# Designing a nanobody against CutA

The target is the bacterial divalent-cation tolerance protein CutA.

Target sequence: MNDPLLVLTTYPDQEGAERLAAELVRARLAACVNVLPAVRSFYLWEGRENSGTEHQLFIKTRDALYPQVESAILDAHPYELPEIIATTISRGLPGYLNWIESSTS

Starting nanobody, numbered sequentially rather than by an antibody scheme: EVQLVESGGGLVQAGGSLRLSCAASGSYIISHRTGWYRQAPGKQRVVVASISKKGFTYYSNSVKGRFTISRDNAKNTVYLQMNSLKPEDTAVYYCWLRDSDRENYWGQGTQVTVSS

Structure prediction before any mutation:
Amino acid sequence: MNDPLLVLTTYPDQEGAERLAAELVRARLAACVNVLPAVRSFYLWEGRENSGTEHQLFIKTRDALYPQVESAILDAHPYELPEIIATTISRGLPGYLNWIESSTS
Amino acid sequence: EVQLVESGGGLVQAGGSLRLSCAASGSYIISHRTGWYRQAPGKQRVVVASISKKGFTYYSNSVKGRFTISRDNAKNTVYLQMNSLKPEDTAVYYCWLRDSDRENYWGQGTQVTVSS
Repeated sequence: MNDPLLVLTTYPDQEGAERLAAELVRARLAACVNVLPAVRSFYLWEGRENSGTEHQLFIKTRDALYPQVESAILDAHPYELPEIIATTISRGLPGYLNWIESSTS
Repeated sequence: EVQLVESGGGLVQAGGSLRLSCAASGSYIISHRTGWYRQAPGKQRVVVASISKKGFTYYSNSVKGRFTISRDNAKNTVYLQMNSLKPEDTAVYYCWLRDSDRENYWGQGTQVTVSS
């Protein structure tokens, strides 16, 4: 069984976030993508405090597709180093997890 | 080997316009995400504008409505039209390309100075 995977990334504007979400689903790289309202990010970069507004994406996919999901995000993302991280979905409603598999390729 | 060569920078008065060009070699710009970053004195390099393989554009809030990114695929060149320039736009502007192997390529940078 290919493990269901939750991929997290951010995007600097709403329109671009929604476009990336739609592209991932259309290409069957994700079963579903949530685009959340704006979030505030805080971090250090080159020793300086930074903050900004971004839009969070939750991408429901399969572990085997991660390289293709990553590539699609990178193609769409304007940042030199975009946030792209992932975690395994260790439990879920069986029908929903099956739907993730059947909806992706 | 991908190479990016910027041109078009210079000194301009506030309210003026400049057009930056970035000629690419070693790869086709239509196949990759390309764009422009800038670095003001004492600041980190930040994205200004970019254009995806499919032609979708992104602009930072500070330049939206004033700057326009475009490309000429026949000349393998990416442009940044900068209108209504402000002193805050003073920076070194860098052309950027991300290839299919996830590598980032940068030009040498071109100085833009906007006097008040």

All structures and binding outcomes here are computed predictions, not measurements.

## The CDR2 and CDR3 loops

Problem: Taking the starting nanobody as the parent sequence, estimate whether Y58L+N104Q improves, impairs or maintains binding.

Solution: It likely impairs binding severely. Binder Tyr58 in CDR2 rests against target Pro12, Asp13 and Pro78, while Asn104 in CDR3 only grazes target Glu80. The mutant cannot be placed reliably, but losing the ring seems the greater disruption. The parent sequence stays, as it does until a mutant outperforms it.

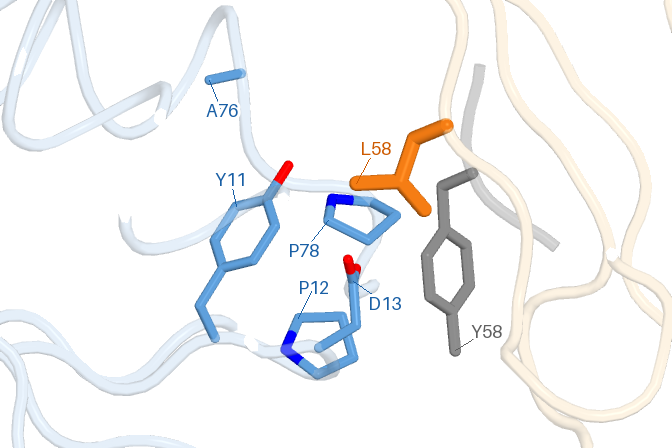
Y58L near target Pro12, Asp13 and Pro78, with the old side chain gray, the new one orange and target residues blue. Only one of the repeated predictions is pictured each time, with dashes for its possible hydrogen bonds; the description keeps to bonds found in a majority of the models.

Problem: How would you characterise the impact of K53N+R102F on the bound state?

Solution: It is predicted to be destabilised. Binder Lys53 in CDR2 and Arg102 in CDR3 form salt bridges with target Asp75 and Glu70, respectively, and Arg102 also touches Leu74. Neutral replacements cannot keep either bridge, and no dependable pose shows what they do instead.

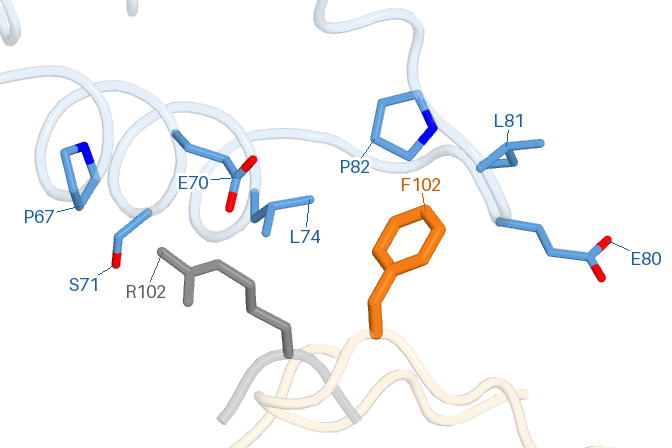
R102F near target Glu70, Ser71 and Leu74.

Problem: Could you tell me whether K53M+R102E improves affinity?

Solution: No, predicted affinity is about steady. Binder Met53 lies against target Asp75 and hydrogen-bonds to it through its own backbone. Glu102 keeps the contact with target Leu74 but faces the like-charged Glu70. New contacts, including a salt bridge from binder Lys64 to target Asp13, may compensate. Neither original bridge appears essential.

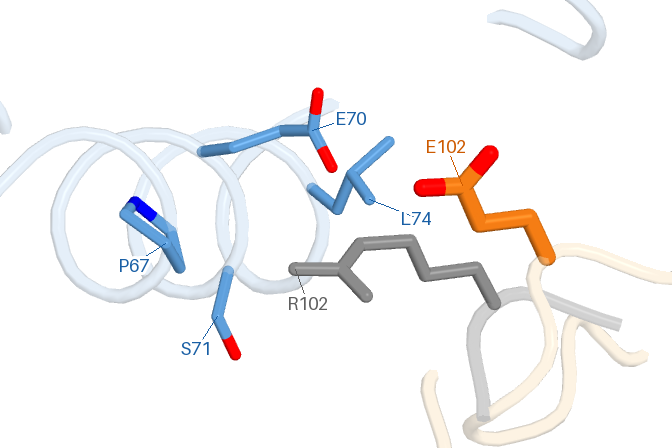
R102E near target Glu70 and Leu74.

Problem: True or false: K53I+R98W would cost the binder some binding.

Solution: True, binding is predicted to fall. Binder Arg98 in CDR3 leans on target Leu74 and hydrogen-bonds to the backbone of Tyr79 and Glu80. Rigid tryptophan may struggle to reproduce this, and Ile53 gives up the Asp75 salt bridge, though the mutant's pose is too uncertain to assign blame.

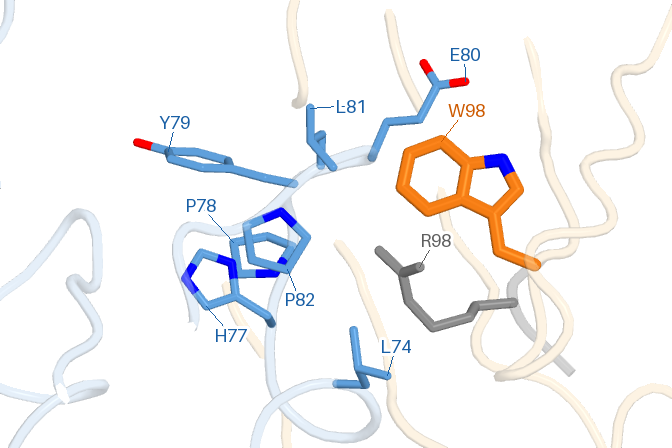
R98W near target Leu74, Tyr79 and Glu80.

Problem: Should the K53N+F56M mutant bind worse than the parent sequence?

Solution: Yes, it is expected to bind worse. Binder Phe56 in CDR2 lies against target Arg19, and methionine lacks the aromatic face that suits arginine. No reliable pose emerges. Both mutants containing Asn53 fare poorly, so that replacement is also suspect.

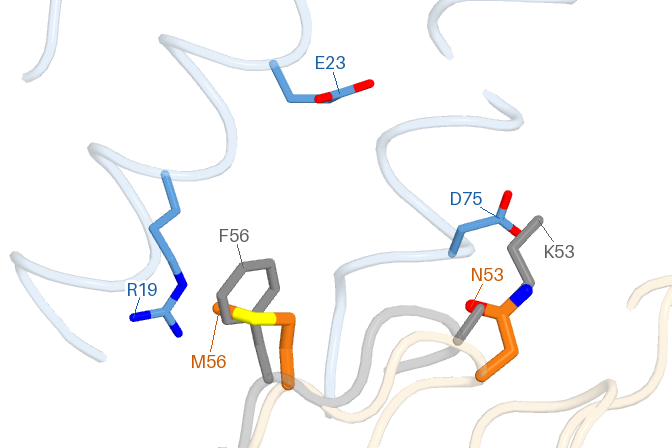
F56M+K53N near target Arg19, Glu23 and Asp75.

Problem: What is the net effect of K54R+R98Y on binding?

Solution: Little net effect is predicted. In CDR2, binder Lys54 sits near the like-charged target Arg26, whereas Arg54 brushes Glu23 and Asp75. Tyr98 loses arginine's hydrogen bonds and only skims target Leu74 and Glu80. Binder Arg33 shifts its bonds towards the backbone of target Leu74 and Tyr79, perhaps covering the loss. The parent sequence is unchanged.

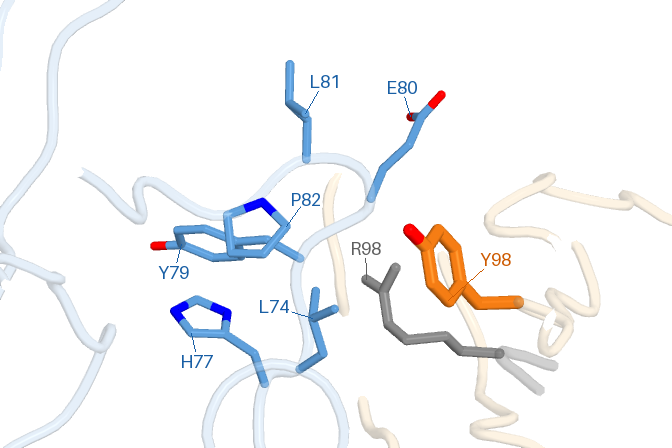
R98Y near target Leu74, Tyr79 and Glu80.

## Around target Ala76 and Pro78

Problem: Estimate how S50A+Y58L affects binding.

Solution: It likely impairs binding greatly, and no trustworthy pose results. Binder Ser50 in CDR2 makes only glancing contact with target Pro78. A second steep fall with Leu58 suggests that a branched hydrophobic group cannot replace tyrosine's flat surface against the target prolines.

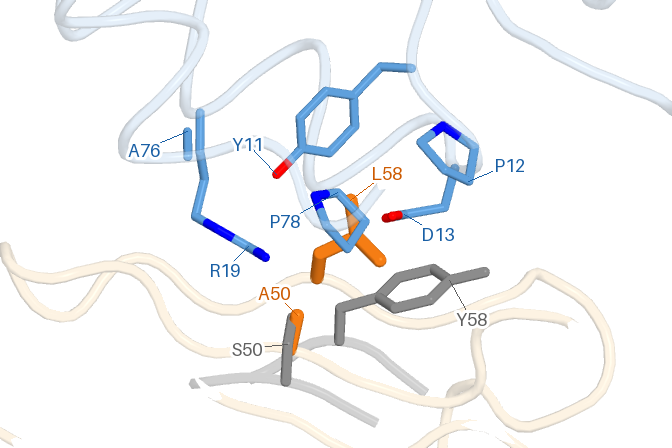
Y58L+S50A near target Pro12, Asp13 and Pro78.

Problem: What does R33I+Y58D do to the bound state?

Solution: It is predicted to be strongly destabilised, with no settled pose. Binder Arg33 in CDR1 hydrogen-bonds to the backbone of target Asp75, Ala76 and His77, which isoleucine's side chain cannot do. Asp58 removes the ring and could bring negative charge close to target Asp13. The two effects cannot be separated here.

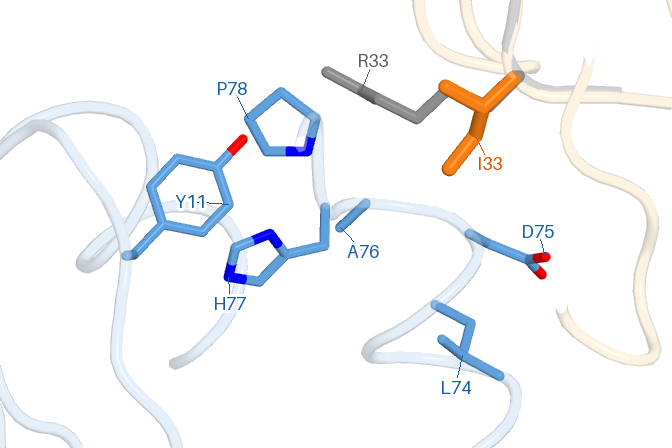
R33I, laid onto the earlier design's pose, near target Asp75, Ala76 and His77.

Problem: Does S52G+Y58D improve affinity?

Solution: No, predicted affinity drops sharply, and the placement is again uncertain. Binder Ser52 in CDR2 hardly reaches target Asp75. Glycine might loosen the loop, but Asp58, shared with the previous mutant, is the likelier cause.

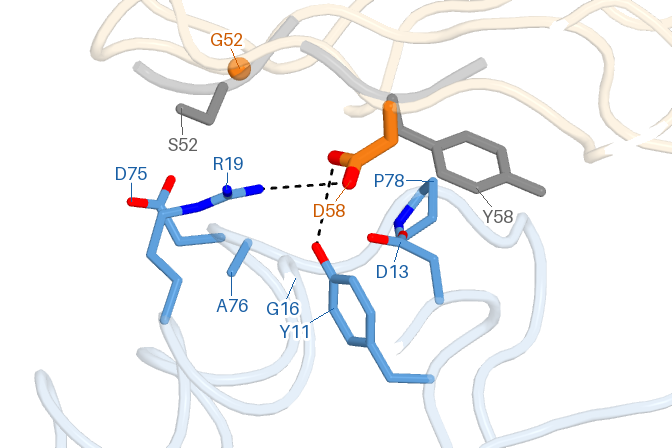
Y58D+S52G near target Asp13, Asp75 and Pro78.

## Along the target's helices

Problem: True or false: F56Y+R102H would cost the binder some binding.

Solution: False; it is predicted to gain binding, and becomes the parent sequence. Binder Tyr56 preserves the ring against target Arg19. His102 gives up the Glu70 salt bridge, instead settling against target Ser71 and Leu74 and hydrogen-bonding to Asp75. A compact polar ring may suit this helix surface, although either replacement could supply the gain.

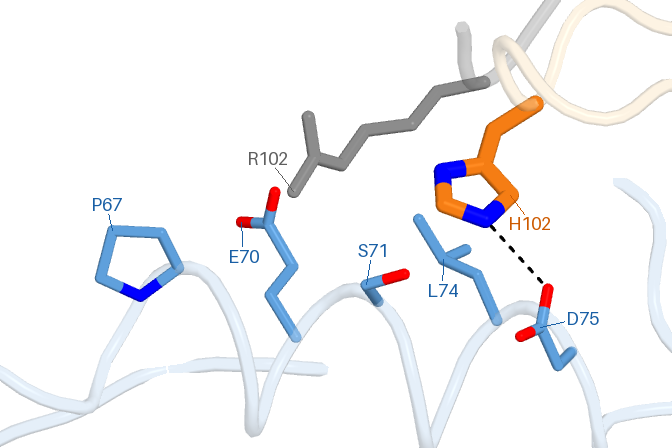
R102H near target Glu70, Ser71, Leu74 and Asp75.

Problem: Should the R33I+K53R mutant bind worse than the parent sequence?

Solution: No, it is expected to bind far better, and is carried forward as the parent sequence. Binder Ile33 trades arginine's backbone hydrogen bonds for close contact with target Asp75, Ala76 and His77. Arg53 loses lysine's salt bridge and has no lasting target contact. Binder Ser50 now meets target Pro78, and Asn104 bonds to the Glu80 backbone. Isoleucine may let the surfaces fit more closely, which would point to Asp58 as the trouble in R33I+Y58D.

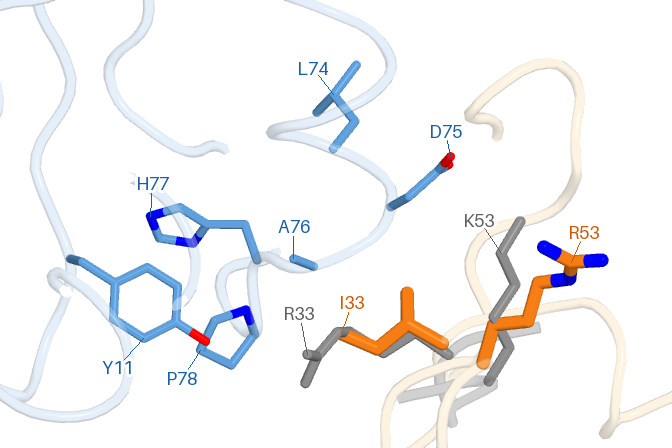
R33I+K53R near target Asp75, Ala76, His77 and Pro78.

## CDR1 and the neighbouring loops

Problem: What is the net effect of I33A+Y58N?

Solution: A large net loss in binding is predicted. Binder Ala33 no longer holds contact with the target, presumably being too short. Asn58 hydrogen-bonds to target Asp13 and still touches Pro78, but loses Pro12. The new bond apparently cannot repay the lost surface at both positions.

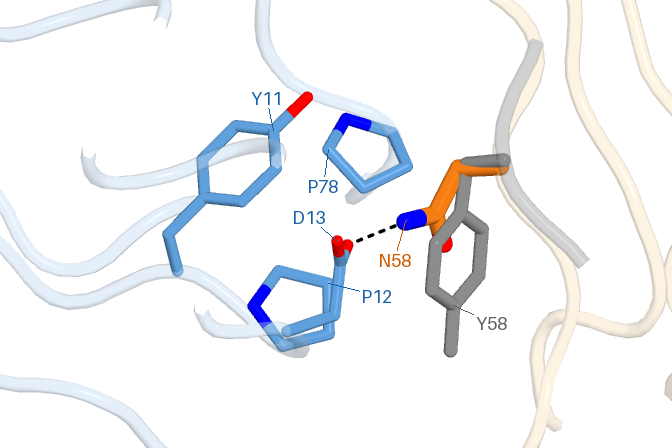
Y58N near target Pro12, Asp13 and Pro78.

Problem: Estimate whether H32S+I33R improves, impairs or maintains binding.

Solution: It likely impairs binding heavily. Binder position 32 in CDR1 has no persistent target contact with either side chain. Arg33 regains its bonds to the target backbone, but the Ser50 and Asn104 contacts that arrived with isoleucine disappear. This suggests that fit matters more here than hydrogen bonding.

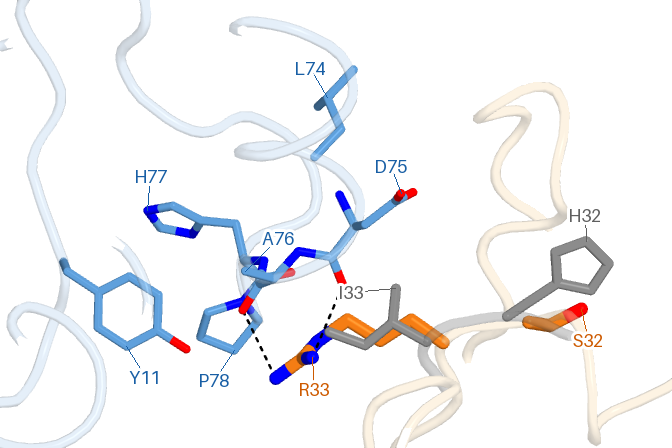
I33R+H32S near target Asp75, Ala76, His77 and Pro78.

Problem: How would you characterise the impact of Y56E+Y58A on the bound state?

Solution: It is predicted to be greatly destabilised. Binder Glu56 stays against target Arg19 and adds a salt bridge, while Lys54 gains another with target Glu23. Ala58, however, leaves both prolines and scarcely reaches Asp13. Exposed charge pairs seem a poor exchange for the rings.

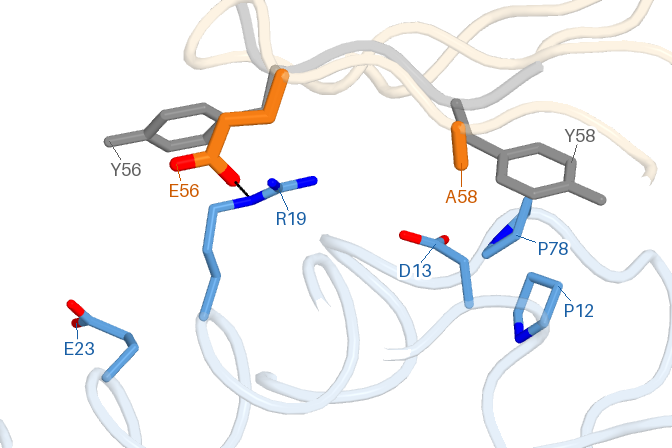
Y58A+Y56E near target Pro12, Asp13, Arg19 and Pro78.

Problem: Could you tell me whether I33F+S52M improves affinity?

Solution: No, predicted affinity falls steeply. Binder Phe33 keeps isoleucine's partners and adds target Pro78, and Met52 reaches Ala76, where serine only brushed Asp75. Binder Asn104 loses its bond to target Glu80. Extra bulk may unseat the binder, but the contacts alone do not explain so large a loss.

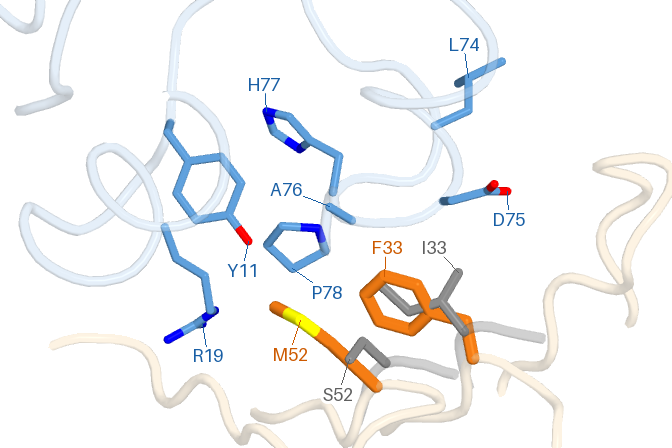
I33F+S52M near target Asp75, Ala76, His77 and Pro78.

Problem: True or false: I29V+H102Y would cost the binder some binding.

Solution: False; predicted binding is about the same, and the parent sequence stays. Binder position 29 in CDR1 makes no regular target contact either way. Like histidine, Tyr102 rests on target Ser71 and Leu74, and it hydrogen-bonds to the Ser71 backbone and to Asp75. Either polar ring seems acceptable.

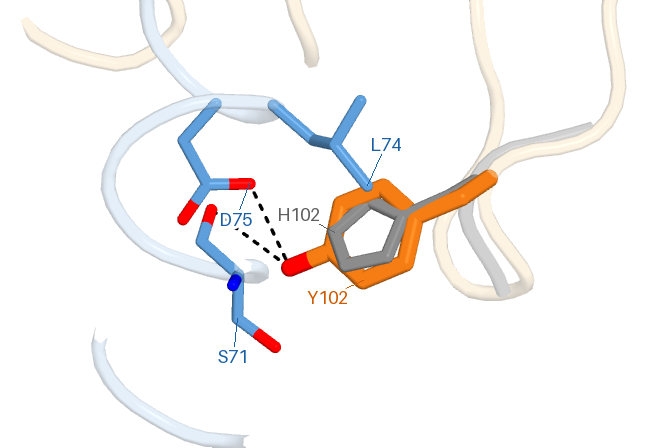
H102Y near target Ser71, Leu74 and Asp75.

Problem: Should the I33R+S52D mutant bind worse than the parent sequence?

Solution: Yes, it is expected to bind much worse. Binder Arg33 again bonds to the target backbone, and Ser50 again leaves target Pro78. Asp52, like serine, only grazes target Asp75, though its charge may be unwelcome. Two large losses with different partners strengthen the case against arginine at 33.

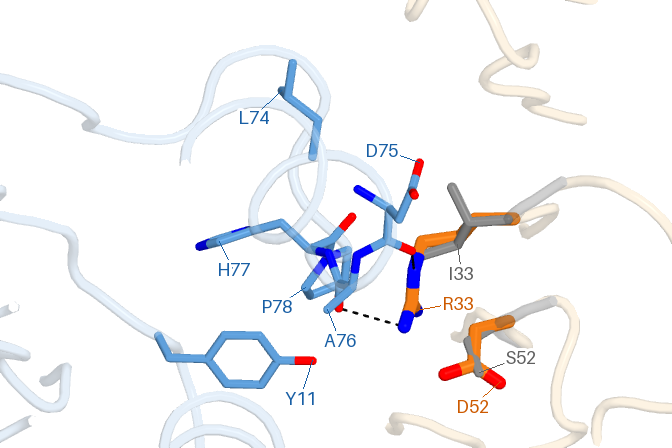
I33R+S52D near target Asp75, Ala76 and Pro78.

Problem: What is the net effect of I33F+Y58H?

Solution: The prediction is a large net loss. Binder His58 keeps both target prolines and hydrogen-bonds to Asp13, while Phe33 again extends to Pro78. Binder Ser50 and Asn104 lose their contacts. Phenylalanine may crowd the site, so histidine's own share is unclear.

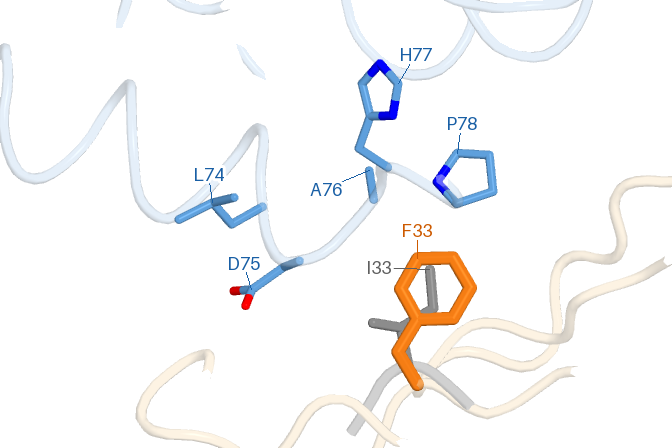
I33F near target Asp75, Ala76, His77 and Pro78.

Problem: Estimate how Y56G+Y58A affects binding.

Solution: It likely impairs binding severely, and no credible pose remains. The binder loses its rings against target Arg19 and against Pro12, Asp13 and Pro78, probably leaving CDR2 little to grip with.

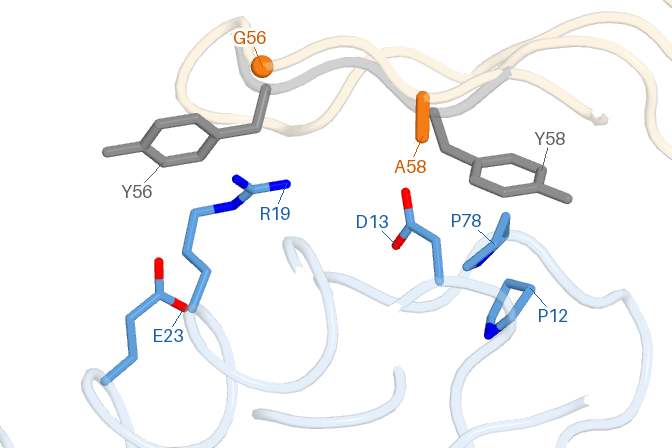
Y58A+Y56G, laid onto the earlier design's pose, near target Pro12, Asp13, Arg19 and Pro78.

## The whole interface

The best design carries R33I+K53R+F56Y+R102H. It is predicted to bind far better than the starting nanobody, with a confidently modelled interface.

Final sequence: EVQLVESGGGLVQAGGSLRLSCAASGSYIISHITGWYRQAPGKQRVVVASISRKGYTYYSNSVKGRFTISRDNAKNTVYLQMNSLKPEDTAVYYCWLRDSDHENYWGQGTQVTVSS

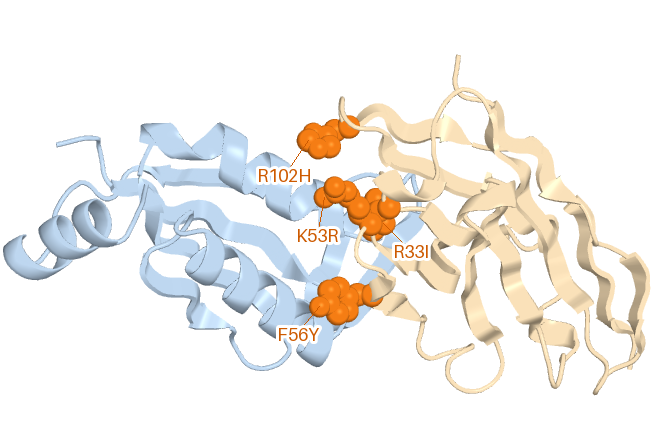
The final complex, with the target pale blue, the binder pale orange and side chains that differ from the start as orange spheres.

The predictions favor a medium-sized hydrophobic side chain, isoleucine, at binder position 33, against target Asp75, Ala76 and His77. They also favor tyrosine at 58, spanning target Pro12, Asp13 and Pro78. Every mutant that gives up either residue fares far worse, although each also carries a second replacement.

At the flanks, they favor an aromatic ring at binder 56 against target Arg19, and histidine or tyrosine at 102 against target Ser71 and Leu74. Binder Arg98 and Asn104 hydrogen-bond to the target backbone around Glu80, though Tyr98 is tolerated in one mutant. The binder's framework also contributes, untested by any replacement: Tyr37, Val47 and Trp106 meet the target loop from Pro78 to Glu80, while Gly42 and Gln44 reach target Trp45 and Arg48.

The predictions argue against alanine, phenylalanine or arginine at binder 33, against smaller or acidic residues at 58, and against trading close packing for extra salt bridges.